# Side-chain swaps in an antibody Fv against ribosomal protein eL31

The binder covers a surface of Aeropyrum pernix large ribosomal subunit protein eL31 made of a helix, the adjacent face of a β-sheet and a basic loop. Acidic side chains sit at the start of the helix, while the sheet exposes valines among arginines and lysines. All structures and outcomes here are computed, with designs judged by predicted interface scores and no affinity measured.

Target sequence: MPSEGTWVYVVNLRRVYWGRRTRRAIRAVRMVREFVRRHTKADEVVIDNELNNYIWSRSREKPPARVKIIVSIREEEPEEGGERIRKAVVRLAGRKLRPGRYKG

Starting Fv: VH: QVQLQQSGPRLVRPSQTLSLTCAISGDSVSSDSAAWSWIRQSPSRGLEWLGRTYYRSDWYNDYAVSVKSRITVNPDTSRNQFTLQLNSVTPEDTALYYCARHDYDSFGYYFDYWGQGTLVTVSS VL: QSALTQPASVSGSPGQSITISCTGTSSDVGSWNYVSWYQQHPDKAPKVLLYEVSNRPSGVSSRFSGSKSGNTASLTISGLQAEDQADYHCSSYTYDSTWVFGGGTKLTVL

The predicted pose of the binder on its target:
């Protein structure tokens, strides 16, 4: 992964349906967060409201089977001293955006 | 080409509700790749984003904290428009009001189309 | 009391370069790359100059450039021209999934 940039991914969420119904939307959001950590090595992942609302839109028991996301990666210096952190900001992608790498 | 055309009264009395309408051509208010905002401008506060409505499998809103208790932004899919309602107005709500679009399909996430602006005066 | 702080005014002579600052917080300019700049001439709606800190939409002159460091974004206009005399606004997305704007900067071309 380049140290900074913007990517579009499609995340498969079907595995949340293997677990308890009442936790599916919560687990879907967690799956997105974990997907982003694995693929970008982010230390911190921030989920935008529009993405969260989309995952919960039908009910906590019926999250979408797939979701397209935009991930923006930045490296930041912490407040005073310390190592730089990788921060991923994740939002819902528009339907026309193709998966892949974008300049950011 | 997307165009936003605003309408609504230009004079509102204090404590009443300000209502404005933004008609959309060249796009759909229910597009799942756009969001529809109201932004106002005053000499004392400059540009101020107020709120938006958008469709993502259902309708959602986000509102600025400063007006959250008084604002509603509603779509009207049959007329392809969206409205602003701001309750309990005071003279400090006097401003030039704009509607605006941002498009999730174009990379960048900025307001790409703006209405012509409506100057609303709140006074008795 | 704008959420983002801009100088109220700047001035420059034709041909010079000027820079307008836009200072926010770690929850907006500091965290998001969704920082935009808008130019506004009298009696007109704002028009985007830059998005995502430094990108120009089609049709915007390369004289306009942008950058960000920490919680501060900057718009630089090189080769000032009379037509650049306008108000300039910055904006940023926030962690609350809202937008904030600066108070605006009036540019006078001397």
């Amino acid at each position: 992964m380049p140290s900074e940039g913007t990517w579009v991914y499609v995340v498969n969420l079907r595995r949340v349906y293997w677990g308890r119904r009442t936790r599916r939307a919560i687990r879907a959001v967690r799956m997105v967060r974990e997907f982003v950590r694995r693929h970008t090595k982010a230390d911190e992942v921030v989920i935008d409201n529009e993405l969260n609302n989309y995952i919960w839109s039908r009910s906590r028991e019926k999250p979408p089977a797939r979701v397209k996301i935009i991930v923006s990666i930045r490296e930041e210096e912490p407040e005073e001293g310390g190592e730089r952190i990788r921060k991923a900001v994740v939002r819902l992608a528009g339907r026309k955006l193709r998966p892949g790498r974008y300049k950011g | 080409q997307v165009q936003l055309q605003q309408s609504g009264p230009r004079l509102v009395r204090p404590s009443q509700t300000l209502s404005l309408t933004c008609a959309i051509s060249g796009d759909s208010v229910s597009s799942d790749s756009a969001a529809w905002s109201w932004i106002r401008q005053s000499p004392s506060r400059g540009l101020e984003w107020l709120g938006r409505t958008y469709y993502r499998s259902d309708w959602y809103n986000d509102y600025a904290v400063s007006v959250k208790s008084r604002i509603t932004v509603n779509p009207d899919t049959s007329r392809n428009q969206f409205t602003l309602q701001l309750n309990s107005v005071t003279p400090e709500d006097t401003a030039l009001y704009y509607c605006a679009r941002h498009d999730y399909d174009s990379f960048g996430y900025y307001f790409d189309y703006w209405g012509q602006g409506t100057l609303v005066t709140v006074s008795s | 009391q704008s959420a983002l702080t801009q100088p109220a005014s700047v001035s420059g002579s034709p041909g010079q370069s000027i820079t307008i600052s836009c200072t926010g917080t770690s929850s907006d300019v500091g965290s998001w790359n969704y920082v935009s700049w808008y130019q506004q001439h009298p009696d007109k709606a704002p028009k985007v100059l830059l998005y995502e800190v430094s990108n120009r939409p089609s049709g915007v002159s390369s004289r306009f450039s942008g950058s960000k460091s920490g919680n501060t974004a900057s718009l630089t206009i090189s080769g000032l021209q009379a037509e650049d005399q306008a108000d300039y606004h910055c904006s940023s997305y926030t962690y609350d999934s809202t937008w904030v704007f600066g108070g605006g900067t009036k540019l006078t071309v001397l």

Numbering runs sequentially along each chain, without an antibody scheme. Binder residues are marked VH or VL, and unmarked residues belong to the target. Initially, VH meets the helix around E50 and the loop at R95 and K96, while VL covers D48 and the sheet around V89. Both chains reach R91. Each variant is made from the parent sequence, meaning the best design up to that point.

(1) VH Y60->L with VL V29->Q/Y93->G is predicted to impair binding severely. In the parent sequence, VH Y60 of CDR-H2 lies against N53 and S57 and hydrogen-bonds to the N53 backbone, while VL Y93 of CDR-L3 hydrogen-bonds to D48. VL V29 has no stable contact. Losing two aromatic rings and their hydroxyls is a plausible cause, but the variant cannot be placed reliably on the target and no swap is isolated.

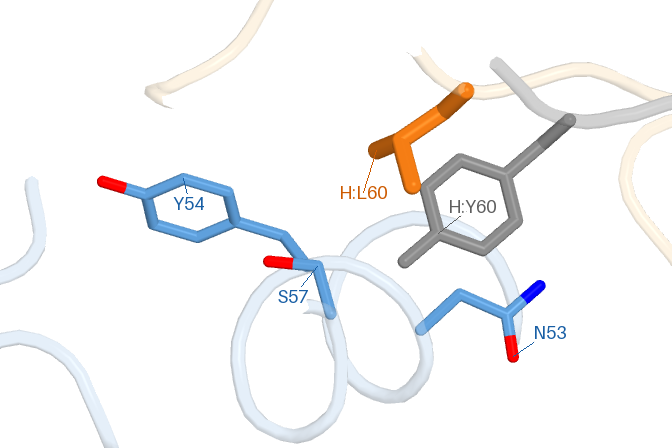
VH Y60->L near N53, Y54 and S57, with the old side chain in gray, the new one in orange and target residues in blue. These views use one predicted model apiece and draw its polar contacts as dashes; only those that persist from model to model count as bonds in the text.

(2) VH S33->D with VL S31->G/N33->D leaves the score essentially unchanged. In CDR-L1, VL D33 turns a packing contact with R74 into a salt bridge, and VL G31 trades a hydrogen bond to K87 for a backbone bond to R74. The CDR-H1 swap removes a faint contact with G94. VH R52 also loses its salt bridge to E50, so gains and losses may cancel. The parent sequence stays.

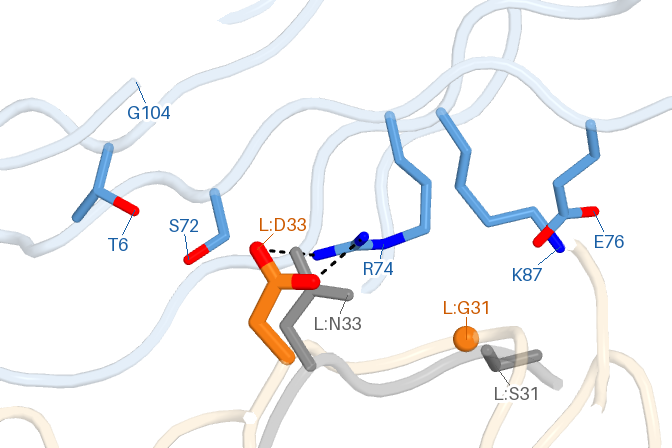
VL S31->G/N33->D with nearby target residues, including R74, E76 and K87.

(3) VL S31->G/N55->D makes no appreciable difference to predicted binding. VL D55 in CDR-L2 forms a salt bridge with K103, where the asparagine had no steady partner. VL G31 gives up the bond to K87 and only grazes R74 and V89. An exposed ion pair may barely repay the cost of shedding water, and neither swap is kept.

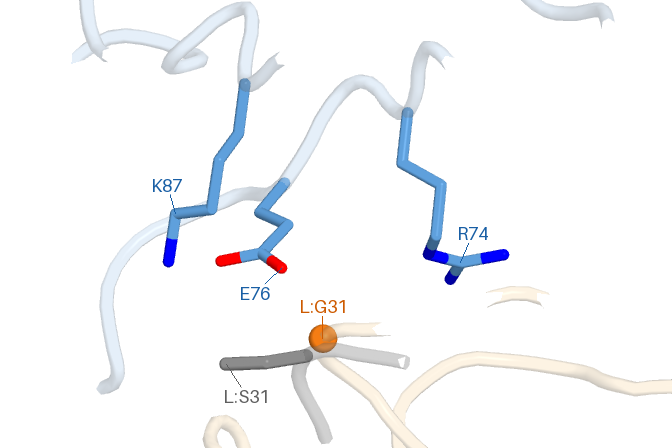
VL S31->G beside R74, E76 and K87.

(4) VL S31->G/W32->Y/N33->D/S36->T/E52->Y is superior by the score and becomes the parent sequence. In CDR-L2, VL E52 rested against the terminal G104, whereas VL Y52 hydrogen-bonds to T6 and packs against K103. VL D33 pairs with R74, VL Y32 stays on V89, VL G31 loses the K87 bond, and VL T36 has no stable contact. A tyrosine ring suits the aliphatic stem of a lysine, making VL Y52 a plausible contributor, although the gain belongs to the five swaps together.

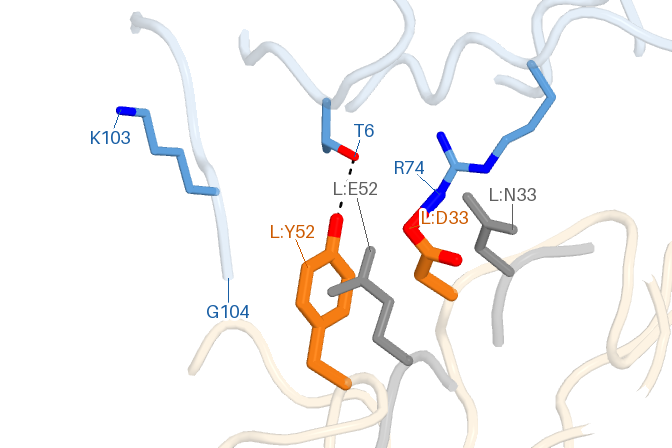
VL N33->D/E52->Y with T6, R74, K103 and G104.

(5) VL Y32->K/D96->T/S97->N is far inferior by the score. In the parent sequence, VL Y32 covers V89, while in CDR-L3 VL S97 hydrogen-bonds to D48 and the N49 backbone and VL D96 brushes N49. The variant yields no trustworthy model of the complex. Lysine may be unwelcome on this basic sheet, and asparagine may not fit where serine does, but both explanations are conjecture.

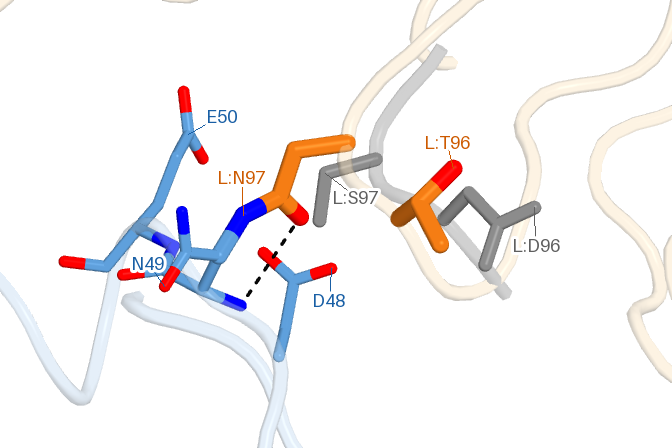
VL D96->T/S97->N near D48, N49 and E50.

(6) VH D58->K/H102->Q with VL Y32->W/D96->S is predicted to improve binding, and all four swaps carry forward. VL W32 spans D48, V89 and R91, where tyrosine reached only V89, and VL Y52 gains a hydrogen bond to S72. VH K58 and VL S96 merely skim S57 and N49, respectively, and VH Q102 in CDR-H3 makes no steady contact. The broader indole is the most visible explanation, though indirect effects of the other swaps remain possible.

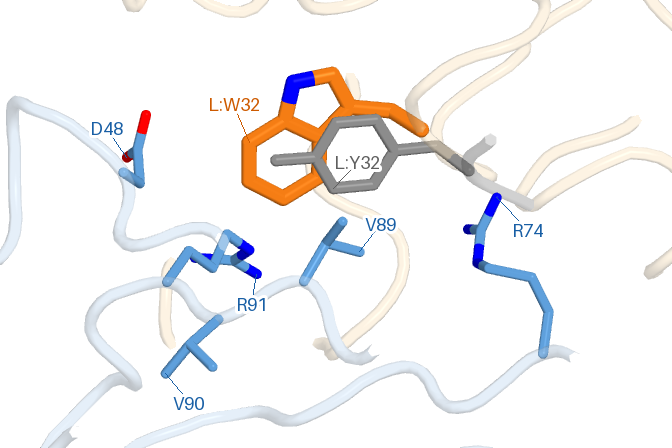
VL Y32->W among D48, R74, V89, V90 and R91.

(7) The single swap VH Y109->E is predicted to impair binding greatly. This CDR-H3 tyrosine hydrogen-bonds to E50 and lies against R91. Glutamate makes a salt bridge with R91 but brings its negative charge close to E50, and both VH R52 and VH Y104 lose their bonds to E50. Repulsion and loss of the ring probably outweigh the new ion pair.

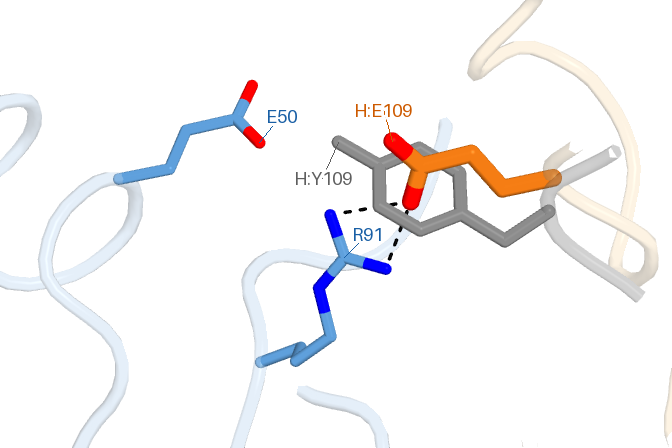
VH Y109->E beside E50 and R91.

(8) With VH Q102->H and VL S26->K, the variant is inferior by the score. VL K26 in CDR-L1 adds a salt bridge to E79 from a previously unengaged position. However, VL W32 leaves R91, and VL Y52 loses its packing against T6 and its bond to S72. A peripheral charge pair seems not to compensate, and VH H102 may act indirectly despite lacking a stable contact.

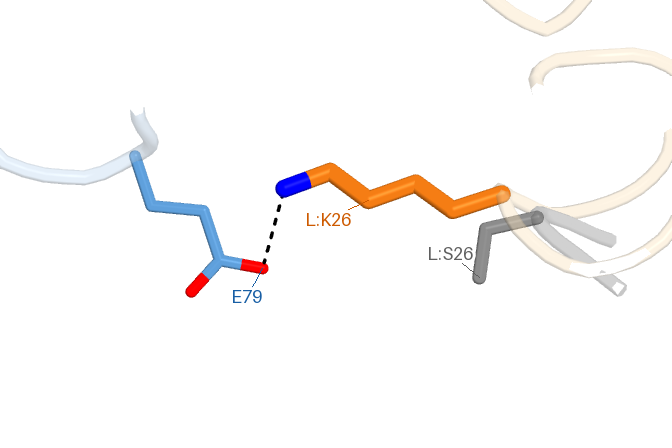
VL S26->K and target residue E79.

(9) VH R56->Y/Q102->H is predicted to impair binding. In CDR-H2, VH R56 touches L92, while VH Y56 also reaches Y54 and R95 and hydrogen-bonds to the A93 backbone. Elsewhere, VH Y54 stops packing against E50, VL Y52 stops packing against T6, and VL S97 loses its bond to N49. Because variant 8 shares VH H102, the histidine could be responsible rather than the tyrosine.

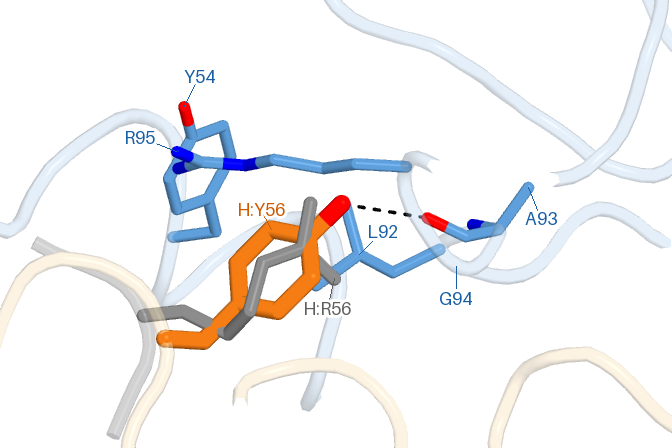
VH R56->Y with target Y54 and the segment from L92 to R95.

(10) VH Y109->W with VL S91->T is superior by the score, giving a new parent sequence. VH W109 keeps the packing against R91 but not the hydrogen bond to E50, whose salt bridge passes from VH R52 to VH R56. VL position 91 in CDR-L3 has no steady contact before or after. A larger aromatic face may suit the arginine better through cation–π interaction, although this variant does not separate the two swaps.

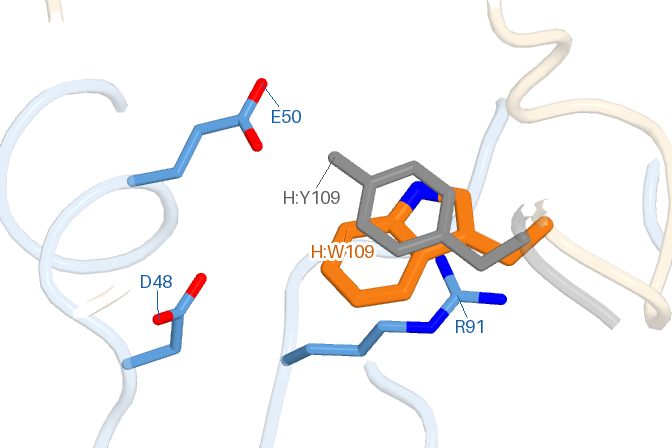
VH Y109->W near D48, E50 and R91.

(11) VH Q102->Y/W109->Y with VL T91->S proves inferior by the score. Both new tyrosines hydrogen-bond to E50, which neither replaced residue did, and VH Y109 still lies against R91. E50 switches back to VH R52 and sits near the like-charged VH D62, while VH F107 loses I70. Extra hydrogen bonds apparently do not make up for undoing variant 10, and VH Y102 may carry its own cost.

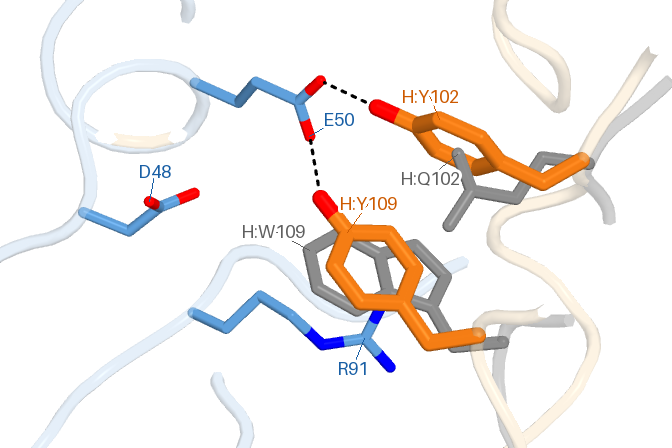
VH Q102->Y/W109->Y with D48, E50 and R91.

(12) For VH S57->E with VL R56->K, predicted binding is about the same. VH S57 in CDR-H2 hydrogen-bonds to the target's S57 at the end of the helix. Glutamate instead rests against S57 and R58 without forming a salt bridge, seemingly an even exchange. VL position 56 in CDR-L2 remains unengaged, and the parent sequence is retained.

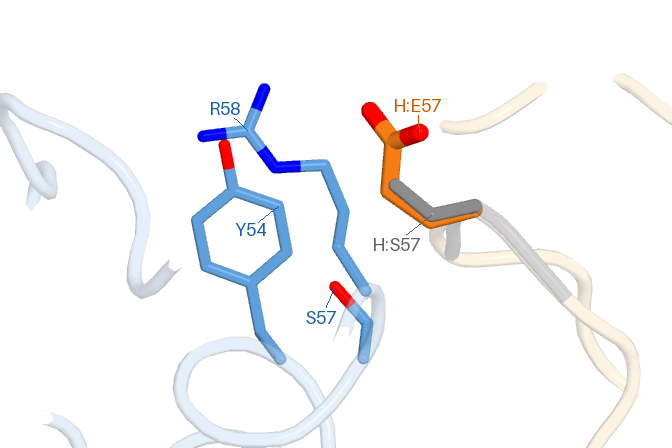
VH S57->E beside target residues Y54, S57 and R58.

(13) VH S31->E with VL R56->K is predicted to improve binding slightly, and both swaps are adopted. VH E31 in CDR-H1 just reaches R95, where serine had no stable contact, and VH D105 gains packing against G94. VL K56 again has no partner. Weak attraction to the basic loop could account for so small a gain.

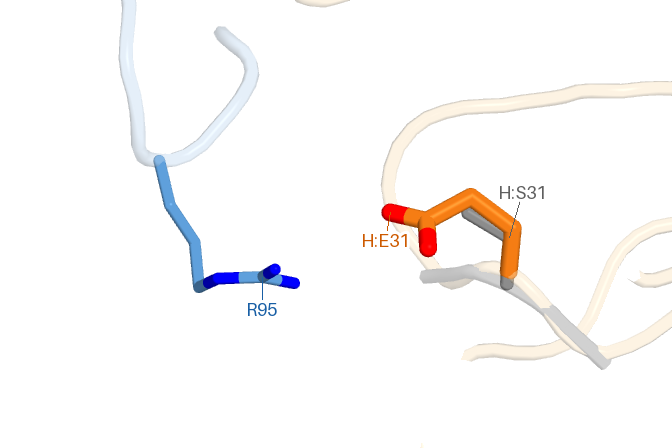
VH S31->E near R95.

(14) VH E31->S with VL T91->S is level with the parent sequence by the score and is not adopted. The marginal contact with R95 disappears, and VL position 91 stays unengaged. Unless the swaps offset each other, neither matters much. This weakens the case for VH E31 and points to VH W109 as the likelier source of the gain in variant 10.

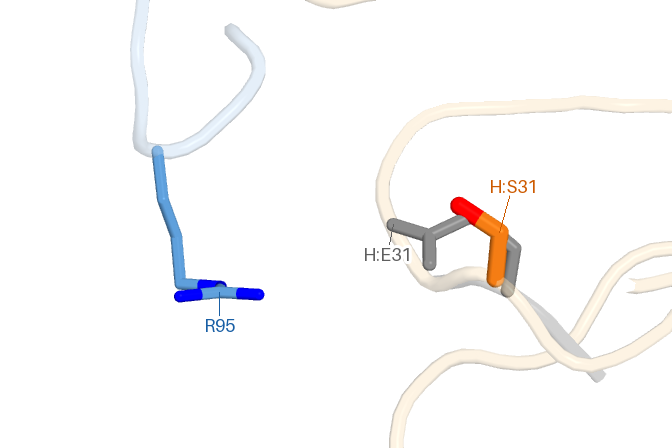
VH E31->S near R95.

(15) VL Y52->D alone is predicted to impair binding. The tyrosine hydrogen-bonds to T6 and S72 and packs against T6 and K103, whereas aspartate scarcely reaches G104. Neighbouring VL S54 and VL N55 also lose their bonds to K103, and VL W32 leaves R91. Despite the nearby lysine, reach and ring packing appear more useful here than negative charge.

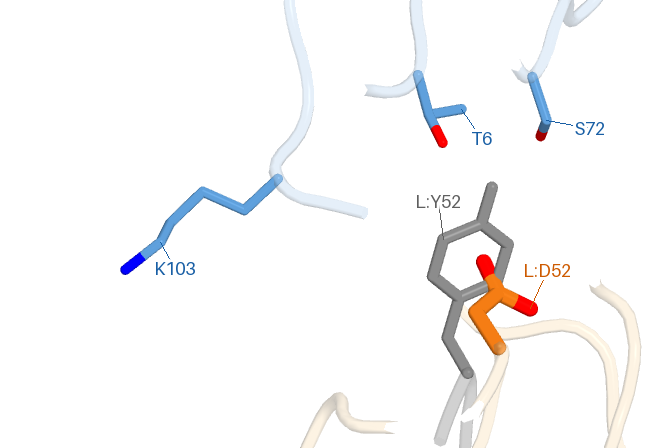
VL Y52->D with T6, S72 and K103.

The best design overall is variant 13, which carries VH S31->E/D58->K/H102->Q/Y109->W and VL S31->G/N33->D/S36->T/E52->Y/R56->K/S91->T/D96->S. It is far superior to the starting Fv by the score, and its interface is predicted with moderate confidence.

Final Fv: VH: QVQLQQSGPRLVRPSQTLSLTCAISGDSVSEDSAAWSWIRQSPSRGLEWLGRTYYRSKWYNDYAVSVKSRITVNPDTSRNQFTLQLNSVTPEDTALYYCARQDYDSFGWYFDYWGQGTLVTVSS VL: QSALTQPASVSGSPGQSITISCTGTSSDVGGWDYVTWYQQHPDKAPKVLLYYVSNKPSGVSSRFSGSKSGNTASLTISGLQAEDQADYHCTSYTYSSTWVFGGGTKLTVL

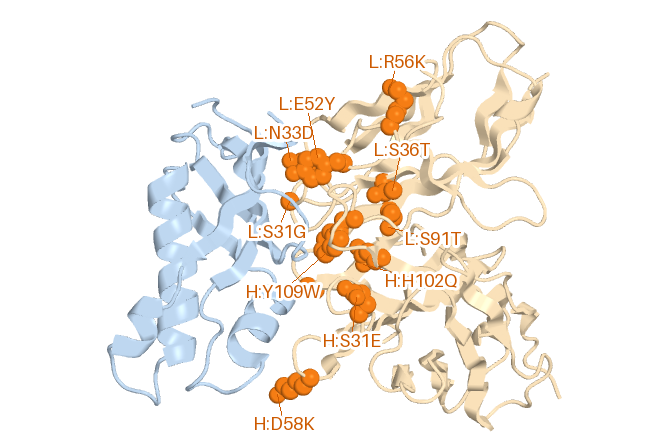
The final complex, with the target in pale blue, the binder in pale orange and side chains that differ from the start as orange spheres.

Against this target, the predictions favor large aromatic side chains over the sheet: tryptophan at VH 109 against R91, tryptophan at VL 32 across D48, V89 and R91, and tyrosine at VL 52 between T6, S72 and K103. Single swaps support rings at VH 109 and VL 52, though only in comparison with acids. The acidic patch is met largely by hydroxyl groups, with VL Y93 and VL S97 at D48 and VH Y104 at E50, while VH Y60 lies along the helix. Aspartates serve the basic margins, with VL D33 at R74, VH D32 at R95 and VH D105 along the loop backbone. Glutamine is the safer choice at VH 102, for reasons the contacts do not reveal.

The predictions disfavor an acid in place of an interface ring, especially beside E50, as well as combinations that remove VH Y60 and VL Y93, or the VL 32 ring and VL S97. Added salt bridges or hydrogen bonds do not reliably improve predicted binding, so they are best sought where the existing aromatic packing stays intact.